Student: Here are the target, an Ig-like domain-containing protein from Actinomycetes, and a 91-residue minibinder.

Target: MNAEPAESVRETHVPTPRGTVPALPGEVTLRYADGSLLRTPVVWPEITEEQVSQGGTGVEVTGIAWQTSLPVTATVWVRVSDAVQITSLAEESVRTRAGTPPPLPPTVTATYNDGSKDSRIAVDWDPVDPESYAQPGTFPVTGTVAGTDRQALATVTVTE

Starting design: SDKGLSYNLIVYINIVIKEDYDTGKFSKLNFEFEVTMDKDKNVTEDDIKFKGVTLYESDKKPKKVKVSKKKIKKVKKSILKMLKKLVKKLQ

Predicted starting complex, target first:
Amino acid sequence: MNAEPAESVRETHVPTPRGTVPALPGEVTLRYADGSLLRTPVVWPEITEEQVSQGGTGVEVTGIAWQTSLPVTATVWVRVSDAVQITSLAEESVRTRAGTPPPLPPTVTATYNDGSKDSRIAVDWDPVDPESYAQPGTFPVTGTVAGTDRQALATVTVTE
Amino acid sequence: SDKGLSYNLIVYINIVIKEDYDTGKFSKLNFEFEVTMDKDKNVTEDDIKFKGVTLYESDKKPKKVKVSKKKIKKVKKSILKMLKKLVKKLQ
């Protein structure tokens, strides 16, 4: 457990088609002053269909996360149509030095079937085994993105 | 090290009165509670202490406001429900 309180909570941004109640992520990322990150459980209030019935709007909800007293919010972006779906996620390239955890981005860019893009999509990256970045090399990290079965992909390059 | 026999949390709950994304105008209530859980993460409604409500409006300074006891109790019950779910996830 980190003795200092968390400095910030990473933003949670969840797009959803109009009329669809989204599944919100079960964890959020806490950032500490020394740059370390901690993934911690979060719970959210129920979201109703009425709250997501008007397209082109954002719905703010406040959650409770373990191990922080900082405000924890999620923004649900209600798309203008019930047919707008994610068709791809931009791949990420990340560099780090041997022994240093890779600075995975908190968001990725999604492209939708209408050609629109959203660069603020929150990513729950899979845990990274420290052995993966102990020596120079390249390895992939996948992550979960709410609102799609597609996985985010980051390619980590480790240098001396 | 773990000191004492409890966990303290500050919980904020926003209730949006109105929000217009086109104009950027909004009005919302920010409820603040202090929550104490024992070392086994048990919590009851009595452990959820109301600290105040701040009204936030676009283009205005935040100000403390009063709300009904009924509304405070409703928000407490929502917080308790969420905390019980959170404790379950920690097990």

How does the binder sit?

Tutor: Its first strand runs along the target, making backbone hydrogen bonds from Ile10 to target Ser69 and from Asn14 to target Thr62. Its helix lays Met82, Leu83, Leu86 and Leu90 across a largely hydrophobic patch that includes target Pro41, Val43, Ile64 and Trp66. All structures and outcomes here are computed, and none is measured.

Student: Each round alters the best design so far and is compared with it. What does Leu90Phe do?

Tutor: It is predicted to impair binding severely. Leu90, on the helix, rests against target Pro41 and Trp66; with phenylalanine, the binder cannot be placed reliably. The rigid ring may be too bulky there.

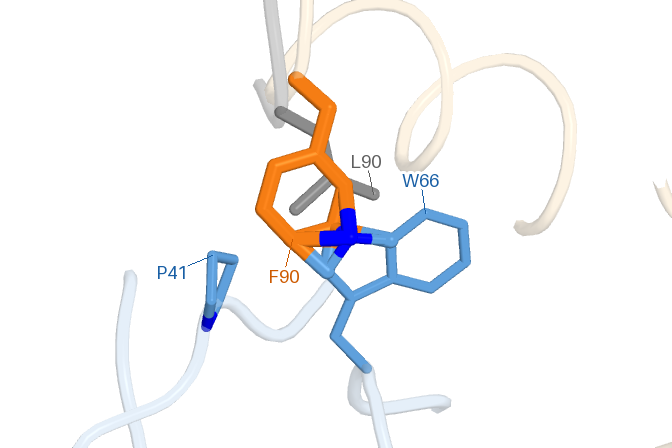
Leu90Phe beside target Pro41 and Trp66, with the old side chain gray, the new one orange and target residues blue. In every panel, a dashed line is a polar contact in that particular model; the description keeps to bonds found in a majority of the models.

Student: What about Gly4Asp + Tyr7Phe + Glu19Tyr?

Tutor: This is expected to be a much weaker binder, with no dependable docking. Tyr7 originally lies against target Trp66, Glu19 grazes target Gly58, and Gly4 has no lasting contact. No single change can be blamed.

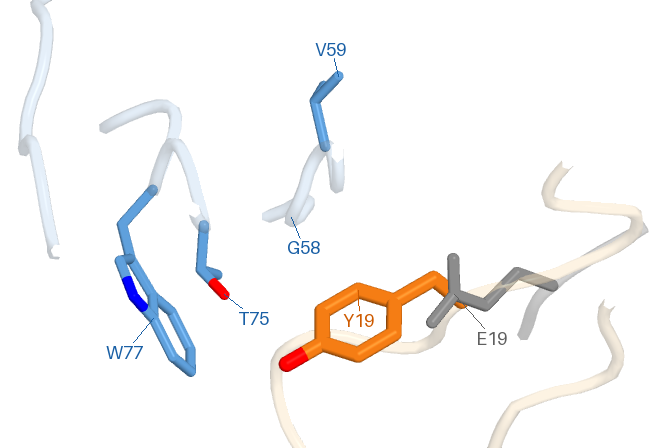
Glu19Tyr with target Gly58, Val59, Thr75 and Trp77.

Student: And Glu19Gln alone?

Tutor: That is predicted to improve binding, and it is kept. This first-strand position loses its faint touch on target Gly58, and binder Asn14 loses its hydrogen bond to target Glu60, so contacts do not explain the gain. Removing a negative charge may help.

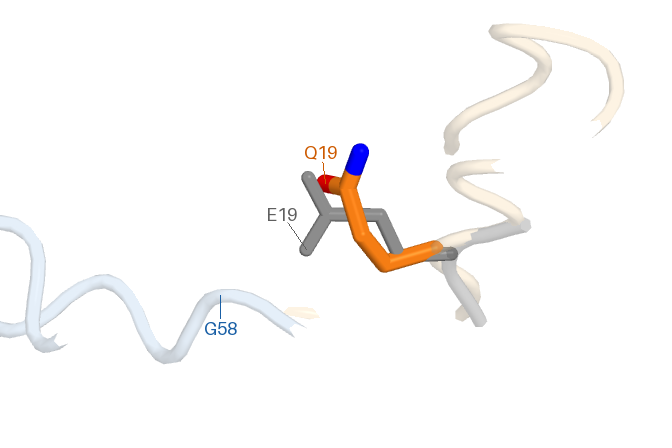
Glu19Gln near target Gly58.

Student: How does Tyr7Leu + Tyr21Asn + Lys41Ile fare?

Tutor: It is far inferior by the score. Binder positions 7 and 41 both let go of target Trp66. In a binder loop, Tyr21 lay against target Thr57 and Gly58, whereas asparagine only brushes target Trp77. The combined loss of packing is a plausible cause.

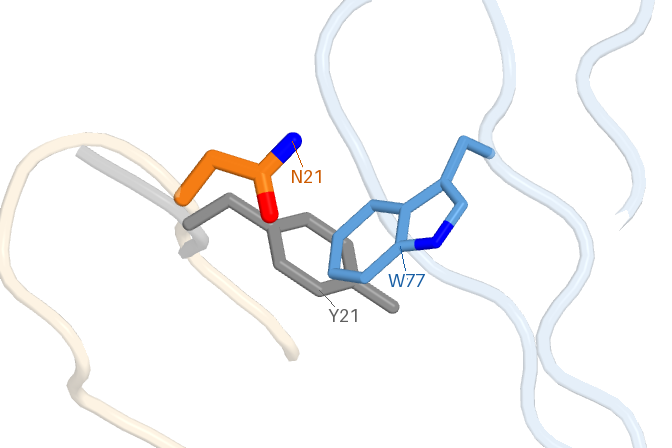
Tyr21Asn near target Trp77, with the old binder laid onto the new pose.

Student: What happens with Tyr7Gln + Leu86Ala + Leu90Lys?

Tutor: Affinity is expected to fall sharply, and the binder's placement becomes uncertain. All three original residues touch target Trp66, and Leu86 also covers target Pro41 and Val43. Smaller or polar replacements probably leave that oily surface poorly covered.

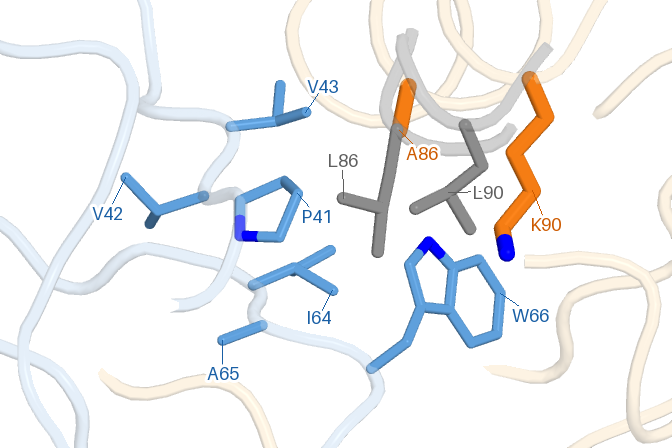
Leu86Ala and Leu90Lys with target Pro41, Val43, Ile64 and Trp66.

Student: And Lys85Arg + Leu86Glu + Leu90Trp?

Tutor: These helix changes are predicted to be very harmful, leaving no trustworthy arrangement. Lys85 originally leans on target Val43. Glutamate would put charge on the hydrophobic patch and tryptophan might crowd it, but their effects cannot be separated.

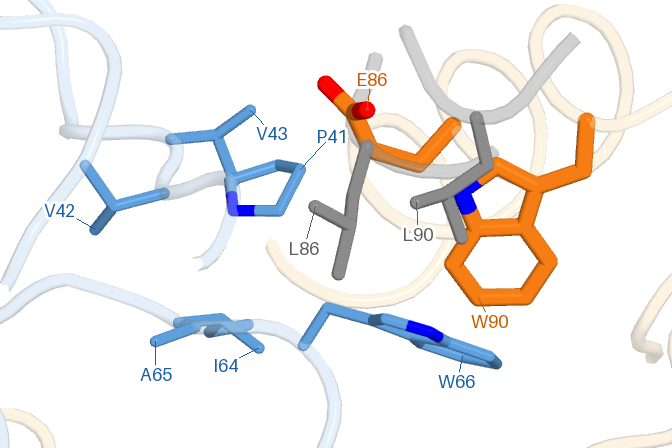
Leu86Glu and Leu90Trp by target Pro41, Val43 and Trp66, with the variant laid onto the earlier pose.

Student: What of Asn8Leu + Val11Phe + Lys85Trp?

Tutor: The trio is predicted to impair binding greatly, again without a reliable complex. Asn8 skims target Ser69, Val11 sits against target Ile64, and Lys85 against target Val43. The new aromatic rings may not fit those spaces.

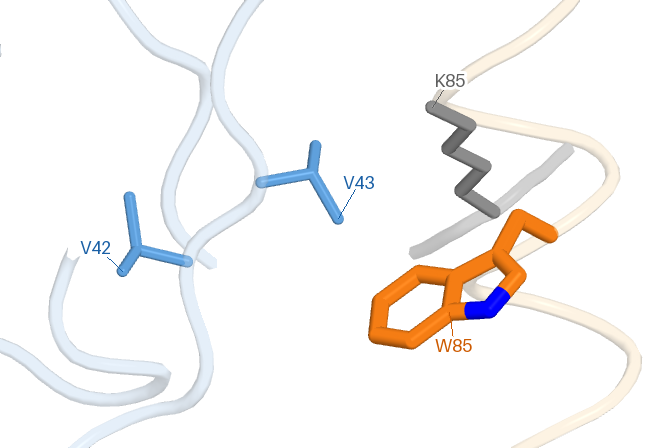
Lys85Trp by target Val42 and Val43, with the variant laid onto the earlier pose.

Student: How about Asn14Phe + Met37Arg?

Tutor: The pair is expected to reduce affinity. Phe14 keeps the backbone bond to target Thr62 and adds packing there. On the second strand, however, arginine gives up methionine's contact with target Trp66, which may outweigh that addition.

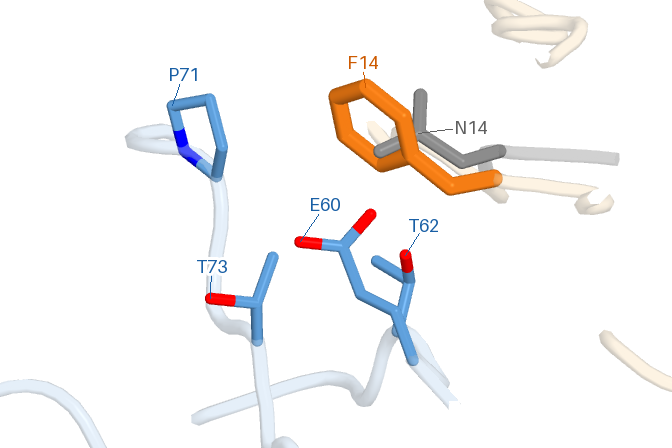
Asn14Phe with target Glu60, Thr62, Pro71 and Thr73.

Student: What does Lys28Glu do?

Tutor: It is predicted to be very harmful. Lys28, on the second strand, forms a salt bridge with target Glu60, and glutamate puts a like charge there instead. Attraction turning into repulsion is the likely reason, despite new packing between binder Lys89 and target Val43.

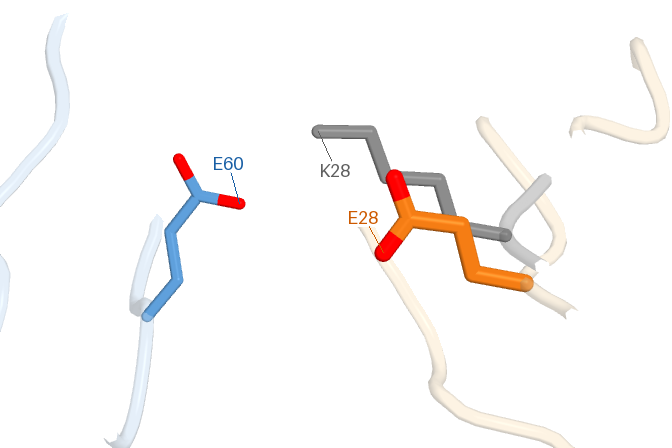
Lys28Glu beside target Glu60.

Student: And Asn14Ser + Lys89Asp + Leu90Met?

Tutor: Expect a much weaker binder. Ser14 retains the backbone bond to target Thr62, and Met90 still meets target Pro41 and Trp66. But Lys89 on the helix donated hydrogen bonds to the backbone of target Gly26 and Val42, which short, negative aspartate cannot replace. That makes it the main suspect.

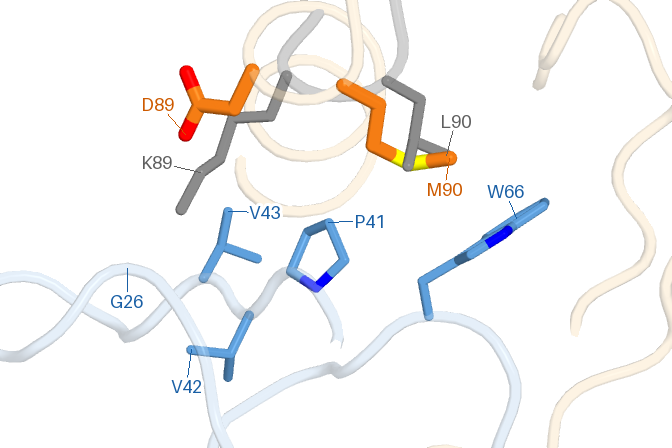
Leu90Met and Lys89Asp with target Gly26, Pro41, Val42, Val43 and Trp66.

Student: What comes of Leu9Phe + Tyr12Phe + Lys18Tyr?

Tutor: Together they are predicted to be helpful, and all three carry forward. Along the first strand, Phe12 lies on target Pro71 as tyrosine did, Phe9 only skims the target, and position 18 still makes no lasting contact. Binder Asn14 regains its hydrogen bond to target Glu60, but no single change earns the credit.

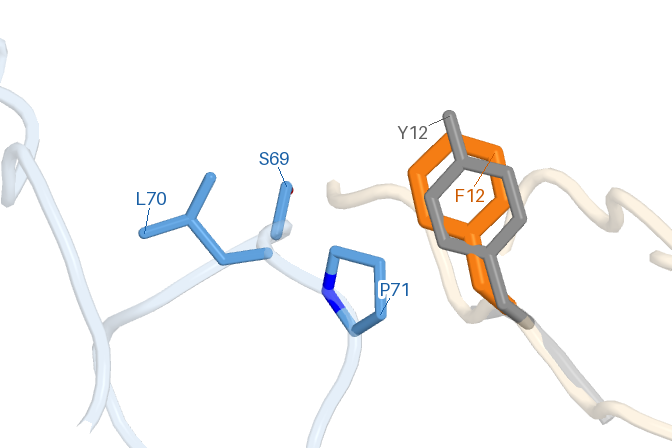
Tyr12Phe with target Ser69, Leu70 and Pro71.

Student: What about Asp2Lys + Ile79Val?

Tutor: This pair is expected to enhance affinity and joins the best design so far. Position 2 has no steady contact either way, and helix position 79 still just grazes target Ile64. Binder Lys39 now settles against target Trp66, so the benefit may be indirect.

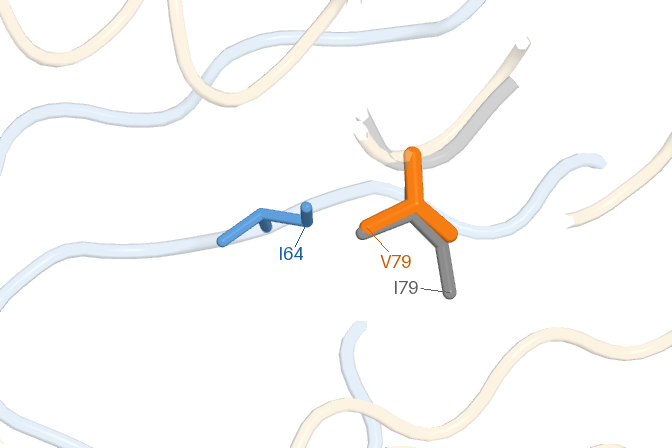
Ile79Val near target Ile64.

Student: And Val11Ser + Asp22Met?

Tutor: By the score, it is far inferior. Serine loses valine's contact with target Ile64, while Met22 merely brushes target Gly56. The binder shifts, parting its Ile10 from target Ser69 and its Ile13 from target Thr62. Val11 may help hold the strand in place.

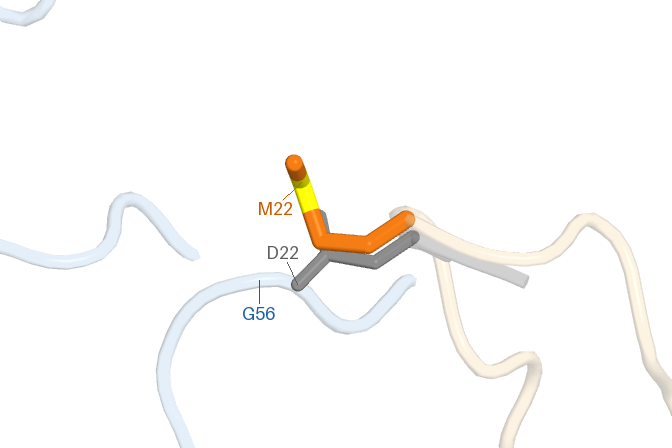
Asp22Met near target Gly56, with the old binder laid onto the new pose.

Student: How does Leu83Arg do?

Tutor: It is predicted to impair binding badly. Leu83 nestles against target Ile64, which arginine hardly touches. Neighboring helix residues gain some packing, but binder Asn14 loses its bond to target Glu60, and binder Lys39 leaves target Trp66. A charged side chain seems ill suited to this nonpolar spot.

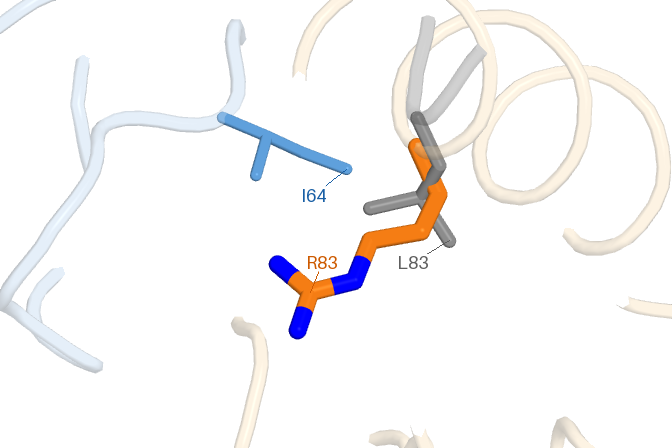
Leu83Arg beside target Ile64.

Student: What happens with Met82Tyr + Leu83Ile + Leu90Phe?

Tutor: A large drop in affinity is expected, with no convincing placement. Flexible Met82 originally spans target Val43, Trp44, Pro45 and Ile64, and tyrosine might fit less well. But Leu90Phe was damaging alone, so this says little about the other two.

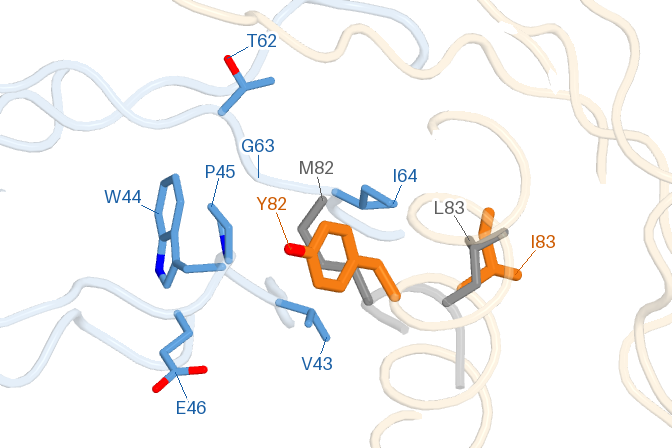
Met82Tyr and Leu83Ile with target Val43, Trp44, Pro45 and Ile64.

Student: And Ser1Gln + Val16Phe?

Tutor: That is predicted to be very harmful. Position 1 makes no steady contact either way. First-strand Phe16 touches target Glu60 as valine did, but Lys28's salt bridge disappears, as does Ile13's packing on target Thr62. The ring may crowd its neighbors.

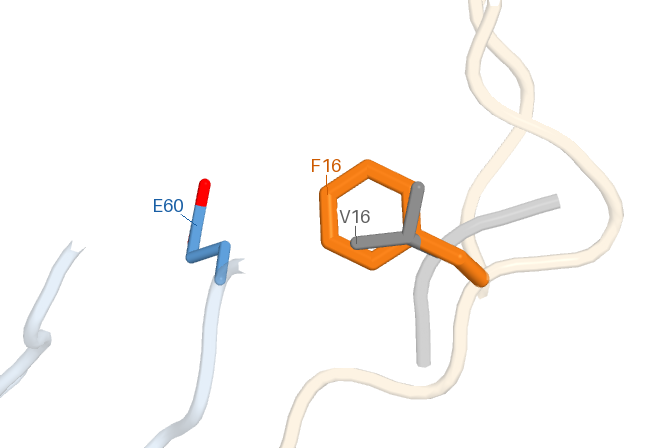
Val16Phe beside target Glu60.

Student: What about Val16Tyr + Tyr21Asn?

Tutor: This is expected to be a weaker binder. Tyr16 adds a hydrogen bond to target Glu60, yet binder Ile13 again leaves target Thr62. Asn21 meets only target Thr57, where tyrosine covered target Gly58, Thr75 and Trp77. Either loss could contribute.

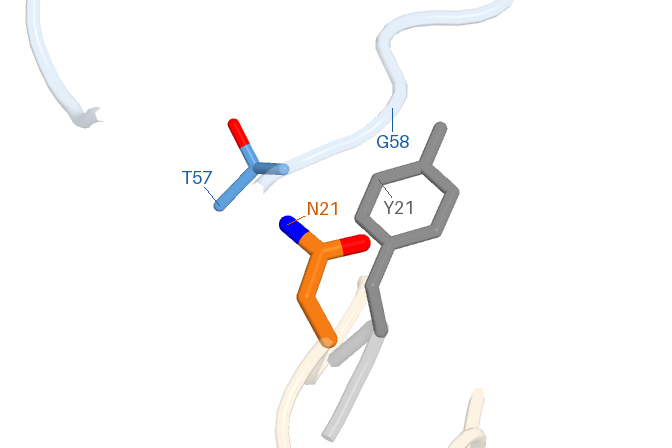
Tyr21Asn with target Thr57 and Gly58, with the old binder laid onto the new pose.

Student: Which design is best overall?

Tutor: The one carrying Asp2Lys + Leu9Phe + Tyr12Phe + Lys18Tyr + Glu19Gln + Ile79Val. It is expected to be a much stronger binder than the start, with a confidently modelled interface.

Final design: SKKGLSYNFIVFINIVIYQDYDTGKFSKLNFEFEVTMDKDKNVTEDDIKFKGVTLYESDKKPKKVKVSKKKIKKVKKSVLKMLKKLVKKLQ

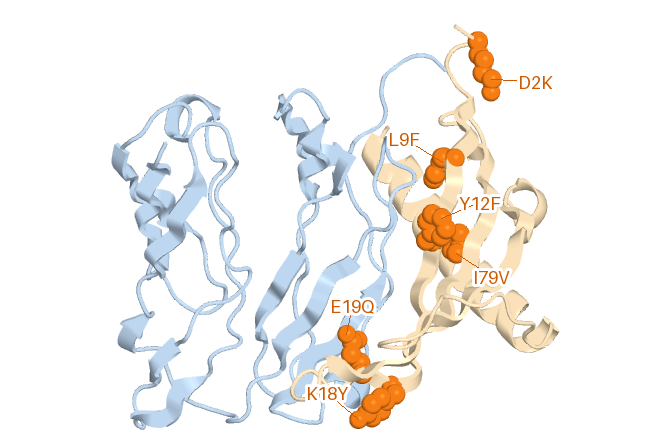
The final complex, with the target pale blue, the binder pale orange and side chains that differ from the start as orange spheres.

Student: So what does this target want?

Tutor: The predictions favor a first strand hydrogen-bonded to target Thr62 and Ser69, with compact hydrophobic side chains at binder positions 11 and 16 and aromatics at 12 and 21. They favor flexible or aliphatic helix residues, Met82, Leu83, Leu86 and Leu90, over target Val43, Ile64 and Trp66, with binder Tyr7 and Met37 also covering that tryptophan. Lysine suits position 28, opposite target Glu60, and position 89, reaching the target's backbone.

The clearest things to avoid, each tested alone, are negative charge at 28, arginine at 83 and phenylalanine at 90. Grouped changes also caution against rings at 16 and polar residues at 11 or 86. The predicted gains come from changing peripheral positions or conserving an existing contact, while leaving the central contacts intact.